Reading a nanobody interface with a barstar-like protein, mutation by mutation

Our target is a barstar (barnase inhibitor) domain-containing protein from Hymenobacter: MRLIAFRPEYQITAEPSRNRIFYKHFAELAQAQELPEYLSDWQQALDAMKPGFTILSDMTELDDVSGPLAKLFEQAQTLLDGRGLRMIATVHAPDVALAHAATSAEAPAKYPRRSFTDLWQADKFLDELAAGA

Our starting binder is a nanobody of 118 residues: QVQLVESGGGLVQAGGSLRLSCVVSGSISDNYEIGWYRQAPGKQRELVAAILSGGETGYVDSVKGRFTISKDNAKKTVYLQMNSLKPEDTADYFCNLLDFGSGLREVWGQGTQVTVSS

This is the structural model for those sequences.
Amino acid sequence: MRLIAFRPEYQITAEPSRNRIFYKHFAELAQAQELPEYLSDWQQALDAMKPGFTILSDMTELDDVSGPLAKLFEQAQTLLDGRGLRMIATVHAPDVALAHAATSAEAPAKYPRRSFTDLWQADKFLDELAAGA
Amino acid sequence: QVQLVESGGGLVQAGGSLRLSCVVSGSISDNYEIGWYRQAPGKQRELVAAILSGGETGYVDSVKGRFTISKDNAKKTVYLQMNSLKPEDTADYFCNLLDFGSGLREVWGQGTQVTVSS
Repeated sequence: MRLIAFRPEYQITAEPSRNRIFYKHFAELAQAQELPEYLSDWQQALDAMKPGFTILSDMTELDDVSGPLAKLFEQAQTLLDGRGLRMIATVHAPDVALAHAATSAEAPAKYPRRSFTDLWQADKFLDELAAGA
Repeated sequence: QVQLVESGGGLVQAGGSLRLSCVVSGSISDNYEIGWYRQAPGKQRELVAAILSGGETGYVDSVKGRFTISKDNAKKTVYLQMNSLKPEDTADYFCNLLDFGSGLREVWGQGTQVTVSS
């Protein structure tokens, strides 16, 4: 495992042995707030992966994914193009409304993704998906 | 069940030092991350430092050079040595486990209060 990003608002851990990125987000953005290293941190994490990689995205600390944060996620998703992403498993707090917000209300689902409310189940799903390939 | 118990918080003057401990009970895999987080009143919880099972460490910029995370595998304990403490370090400090075994598990401790007076 490698520690790619350690920021107050998020962390990114790379697991090359499972070809997986773990992402955890802690903080809603104020509309005036920026995360200047966000795209470069994601690029560094993606550079550690091989085609067929998976992303485990932990959103359980968020009540809502609104405007500024949704835009940031959308920008980072453009970095996924042509890299061979197999699946994004996103974990939300048990509130079903947050699951819909996390998929970006205005953007169609461009990448393979599934929503969960339990980290363990999401990670097991990605393991089984990788093994079945 | 895995549990995390923090200790070592307290009141200290600016420029002082504290050492936080996080004792892990129960069985964990060989692939894990233990992190220290903090939350000041009315603020969002933020990452401070983390250590991987293999010993790699990470720090946020505001604590680099002042805080050191370490582990003692025999005692199943993770430490946060906090030096050159500032009033802005005042917060509840939480230990967090991410166990990357068969299915990712996350466990939080109860927290320990650190107060830095000027």

Residues are numbered sequentially along each chain, without an antibody scheme. Nothing here is measured at the bench: every structure and every outcome comes from a computational prediction.

Let's begin with the site. On one side, the nanobody's framework and CDR2 meet target residues L3, F6, P8, Q11 and F26, and binder E33, in CDR1, hydrogen bonds to target Q11 and T13. On the other, CDR3 covers target F22 and reaches a helix carrying L119, W120, D123 and K124. We compare each variant with the best design so far, which we call the reference.

We start with S29->F in CDR1, which is a far poorer predicted binder. The serine has no steady contact with the target, yet with phenylalanine the model cannot place the nanobody reliably. The contacts do not explain this result.

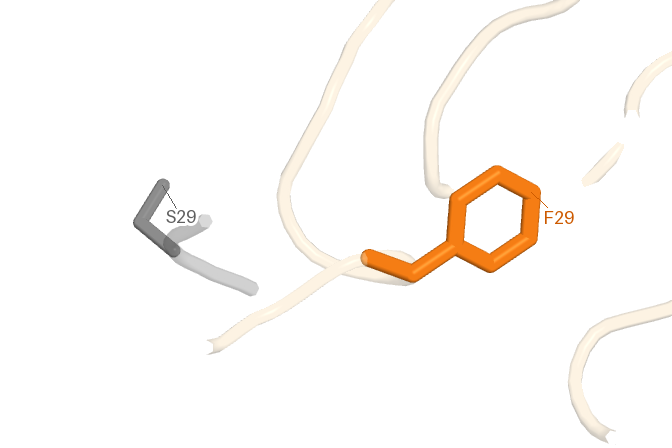
S29->F is laid onto the earlier pose, with the old side chain gray and the new one orange; target residues, blue in close-ups, are too distant to appear. Only one of the repeated predictions is pictured each time, with dashes for its possible hydrogen bonds; only those that persist from model to model count as bonds in the text.

F100->I, in CDR3, makes binding much less likely by the model. The phenylalanine rests against target M1 and F22, and the variant has no dependable docking arrangement. Isoleucine is hydrophobic too, but its short, branched shape may be a poor substitute for a flat ring.

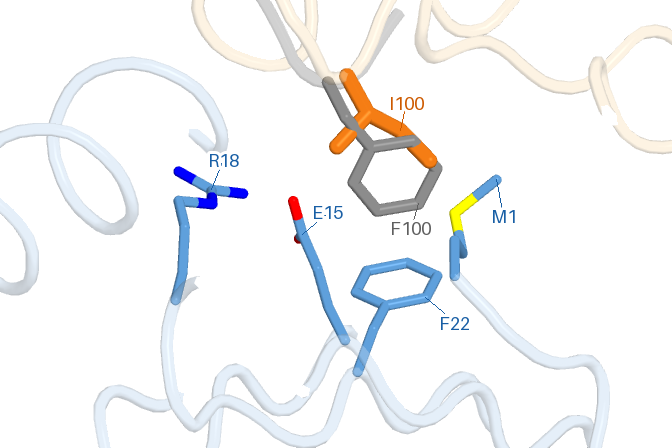
F100->I is shown with target M1, E15, R18 and F22.

Now take A50->V in CDR2 with G103->Y in CDR3. Predicted binding is far poorer, and the complex becomes uncertain. In the reference, A50 sits against target F6, while G103 grazes target W120, D123 and K124. Both mutations add bulk where there may be little room, and we cannot separate their effects.

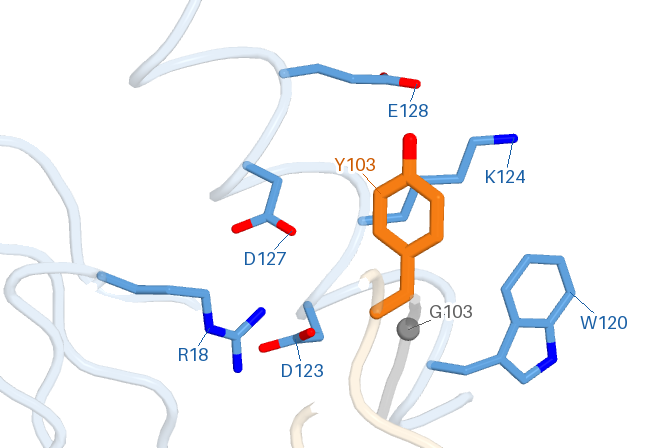
G103->Y is shown with target R18, W120, D123, K124, D127 and E128.

With E56->Q in CDR2, we get a poorer predicted binder. Glutamine, like glutamate, lies against target L3 and hydrogen bonds to its backbone, but nearby binder L52 loses its own contact with L3. That loss, or the removal of the negative charge, may account for the decline.

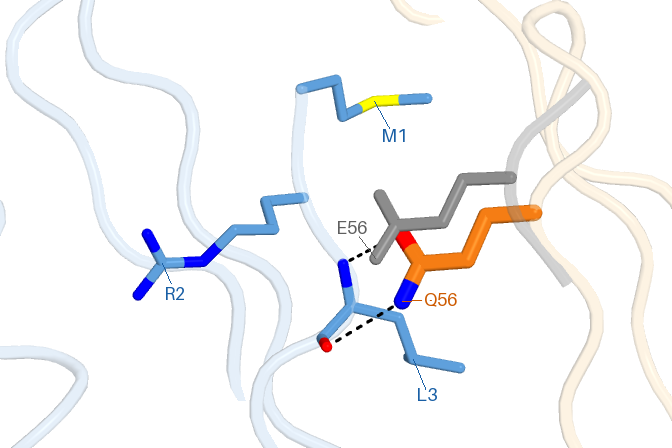
E56->Q is shown beside target M1, R2 and L3.

Pairing E33->D in CDR1 with L98->I in CDR3 leaves the nanobody far less likely to bind, by the model, and no convincing placement emerges. Aspartate may be too short for the hydrogen bonds E33 makes to target Q11 and T13, or isoleucine may fit target F22 less well than leucine does. Even conservative mutations alter reach and shape.

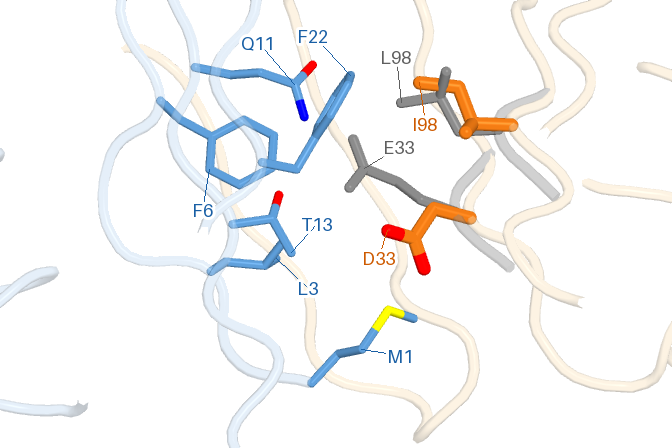
E33->D and L98->I are laid onto the earlier pose, among target M1, L3, F6, Q11, T13 and F22.

F100->N gives a much poorer predicted binder, with no settled position on the target. A small polar amide presumably cannot replace the broad nonpolar surface that phenylalanine offers to target M1 and F22.

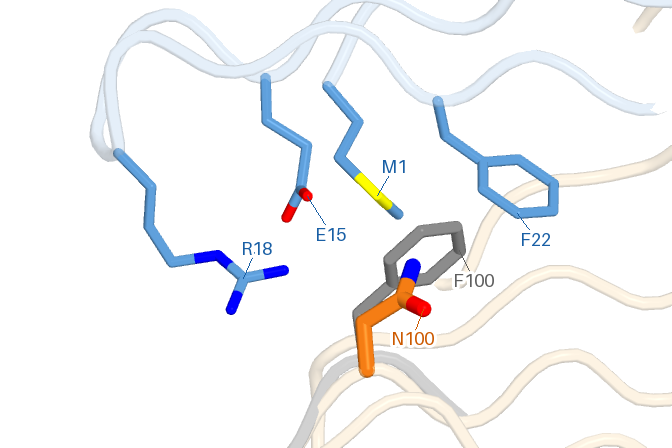
F100->N is laid onto the earlier pose, near target M1, E15, R18 and F22.

What about F100->L? By the model, it is also far less likely to bind, and its docking is unresolved. Leucine stays hydrophobic without branching next to the backbone as isoleucine does, which suggests that the patch at target M1 and F22 favors the size or flatness of the ring itself.

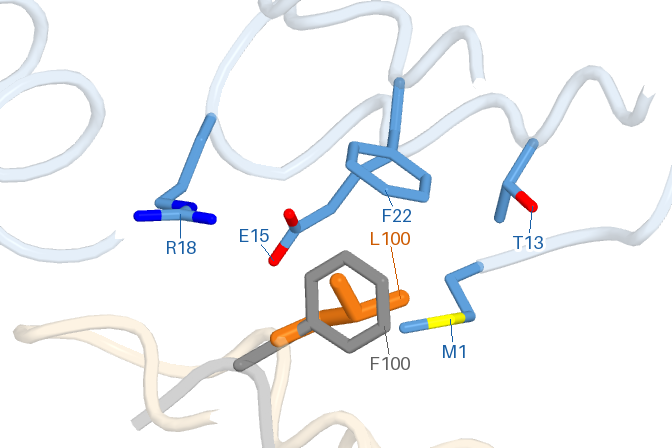
F100->L is shown with target M1, T13, E15, R18 and F22.

G58->A, in CDR2, gives a better predicted binder. Glycine only brushes target L3 and F6, whereas the alanine methyl group settles against F6, plausibly filling a small gap. The gain comes even though binder R45 loses its salt bridge to target E61 and binder E56 no longer leans on target L3. This variant becomes the reference.

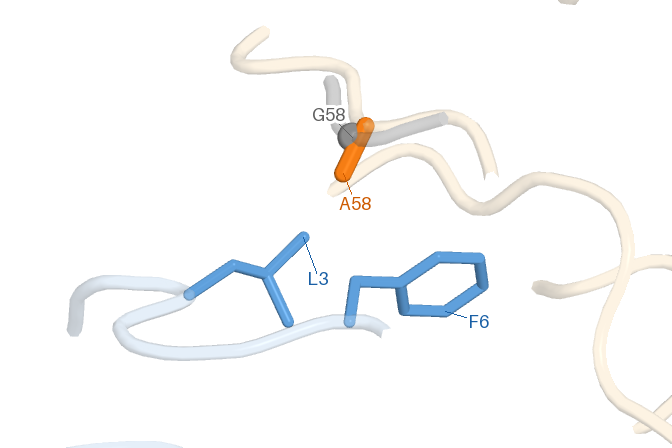
G58->A is shown beside target L3 and F6.

On that background, E33->I in CDR1 with G54->D in CDR2 is more likely to bind, by the model. Position 33 trades a hydrogen bond to target Q11 for nonpolar contact with target M1. Binder Y37 also loses its hydrogen bond to Q11, while binder R45 regains its salt bridge to target E61. Position 54 makes no steady contact before or after, so the isoleucine is a tempting explanation, but this variant does not isolate it. We carry both mutations forward.

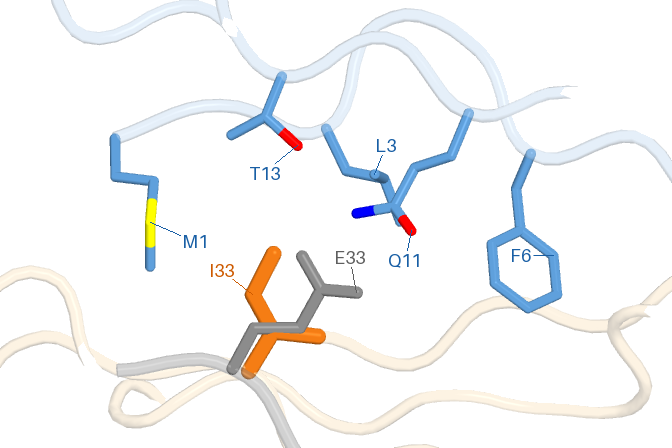
E33->I is shown with target M1, L3, F6, Q11 and T13.

Next come I33->E and A58->G together, and the result is a far poorer predicted binder. Position 33 leaves target M1 and bonds to Q11 again, and position 58 gives up its packing against target F6. Binder F100 loses contact with target T13 and E15. Hydrogen bonds gained from binder N31 to target E15, and between the backbones of binder L104 and target W120, do not compensate. Since D54 is still present, it evidently cannot sustain the gains alone. We keep I33 and A58.

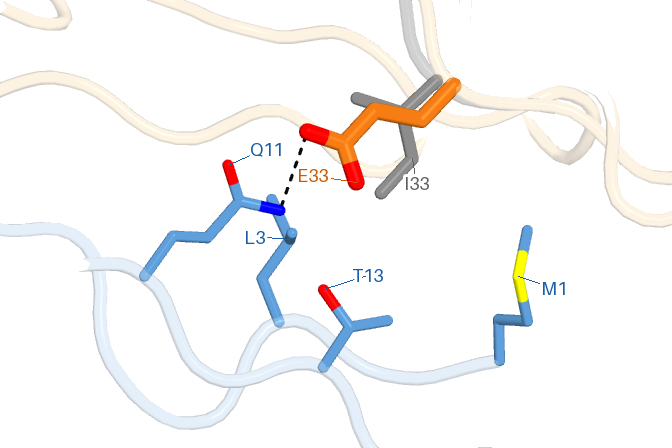
I33->E is shown with target M1, L3, Q11 and T13.

Y32->L in CDR1 with E106->L in CDR3 makes predicted binding much poorer, leaving no trustworthy complex. In the reference, Y32 only skims target M1, while E106 forms a salt bridge with target K24 close to the like-charged target D58. Losing the bridge may cost more than relieving the repulsion gains, though the tyrosine could also matter for loop shape.

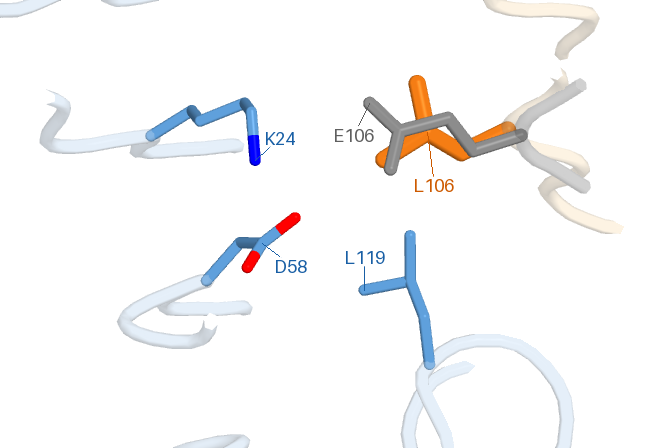
E106->L is shown with target K24, D58 and L119.

Within CDR3, F100->R plus S102->N is far less likely to bind according to the model, which finds no firm placement. The reference F100 lies across target M1, T13, E15 and F22. S102 hydrogen bonds to target K124 and, through its backbone, to target W120. Arginine could in principle pair with E15, but it sacrifices the ring, and asparagine may disturb the bonds to the helix.

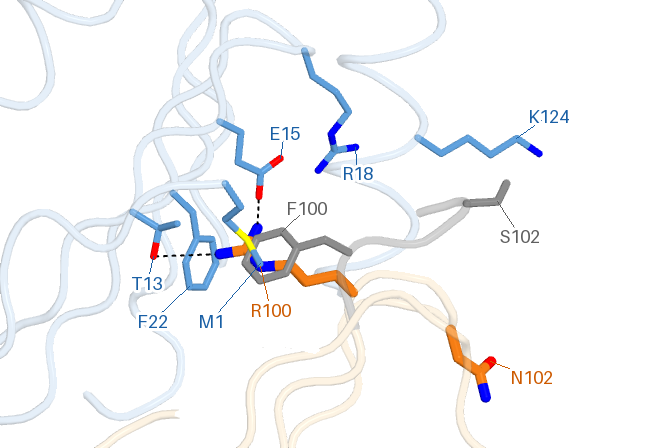
F100->R and S102->N are shown with target M1, T13, E15, R18, F22 and K124.

L104->F, also in CDR3, is a much poorer predicted binder. Phenylalanine keeps the leucine's contacts with target F22, L56, L119 and D123, including the backbone hydrogen bond to D123. But binder S102 loses its hydrogen bonds to target W120 and K124, and binder R105 comes off W120. The larger side chain seems to shift the loop against the helix, outweighing new contacts from binder N31 to target E15 and from binder E106 to target L119.

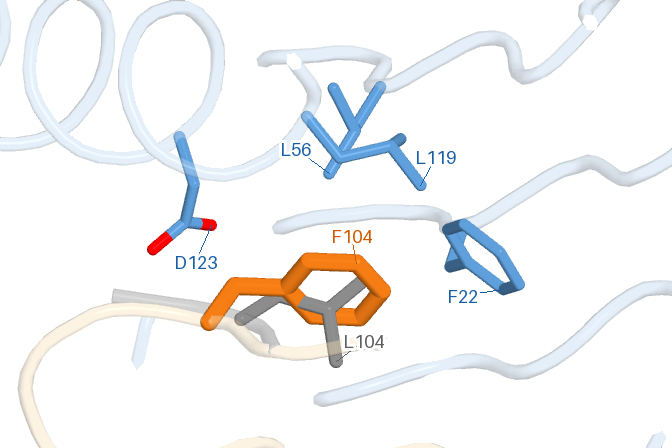
L104->F is shown among target F22, L56, L119 and D123.

Combine F100->L with G103->D, and the model finds binding far less likely, with no clear arrangement of the partners. Leucine removes the ring from target M1, T13, E15 and F22, and was already damaging alone on the starting design. Aspartate would put negative charge near target D123 and D127, which glycine lightly touches, but we cannot tell whether that adds harm.

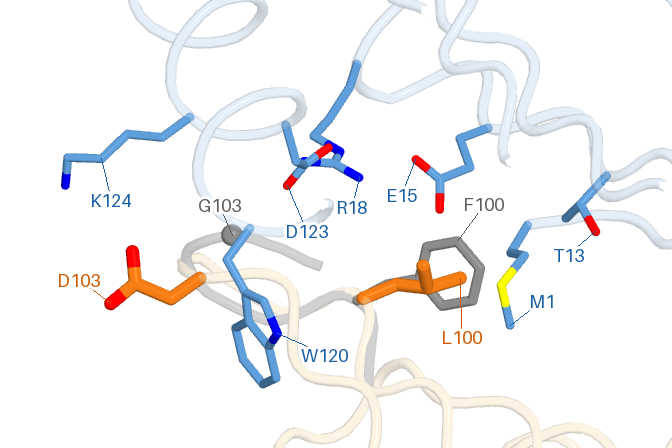
F100->L and G103->D are shown with target M1, T13, E15, R18, W120, D123 and K124.

I33->F in CDR1 with L52->V in CDR2 yields a far poorer predicted binder. Position 33 moves from target M1 to F6 and Q11, while the shorter valine keeps target M1 but loses L3. Binder L47 and F100 lose contact with target Q11 and T13 respectively, and the salt bridge from binder R45 to target E61 disappears. Crowding by the ring or a gap left by valine could be responsible.

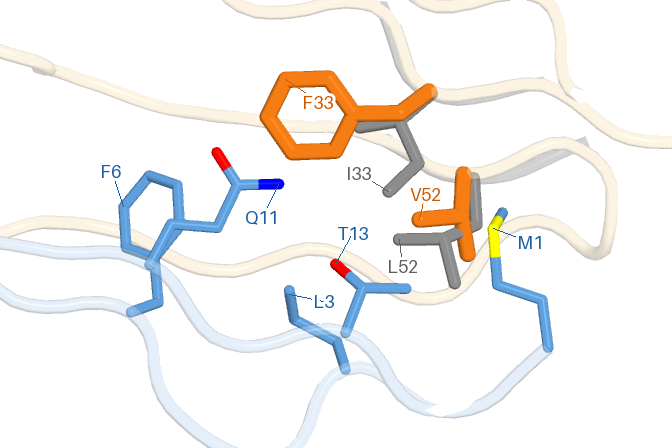
I33->F and L52->V are shown with target M1, L3, F6, Q11 and T13.

The best design overall carries E33->I, G54->D and G58->A, and is a far better predicted binder than the start, with a confidently modelled interface: QVQLVESGGGLVQAGGSLRLSCVVSGSISDNYIIGWYRQAPGKQRELVAAILSDGETAYVDSVKGRFTISKDNAKKTVYLQMNSLKPEDTADYFCNLLDFGSGLREVWGQGTQVTVSS

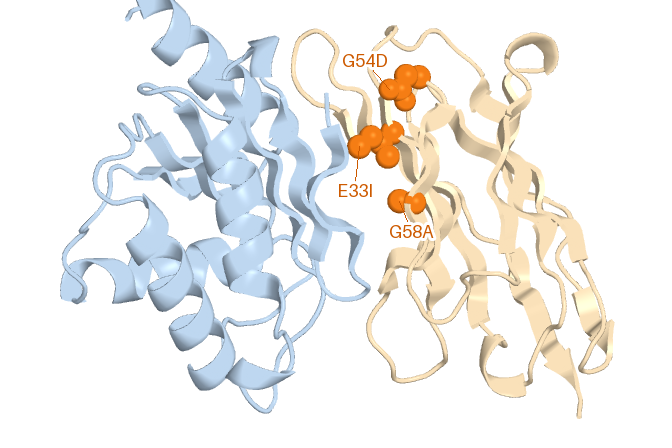
The final complex has the target in pale blue and the binder in pale orange, with side chains that differ from the start as orange spheres.

So what does this target want from a binder? The predictions favor closely fitted nonpolar side chains: phenylalanine at binder position 100 over target M1 and F22, leucine at 104 between target F22 and the helix, and alanine at 58 against target F6. They also favor isoleucine at 33 together with aspartate at 54, and glutamate over glutamine at 56. Around these, binder Y37, L47 and V60 cover the patch formed by target F6, P8 and F26, while binder S102 and E106 make polar contacts with target K124.

The predictions argue against replacing the binder's ring at 100 with an aliphatic or small polar side chain, and against phenylalanine at 29 or 104. Less certainly, because those mutations come in pairs, they favor keeping binder positions 50 and 103 small, leucine at 52 and 98, and an acidic side chain at 106.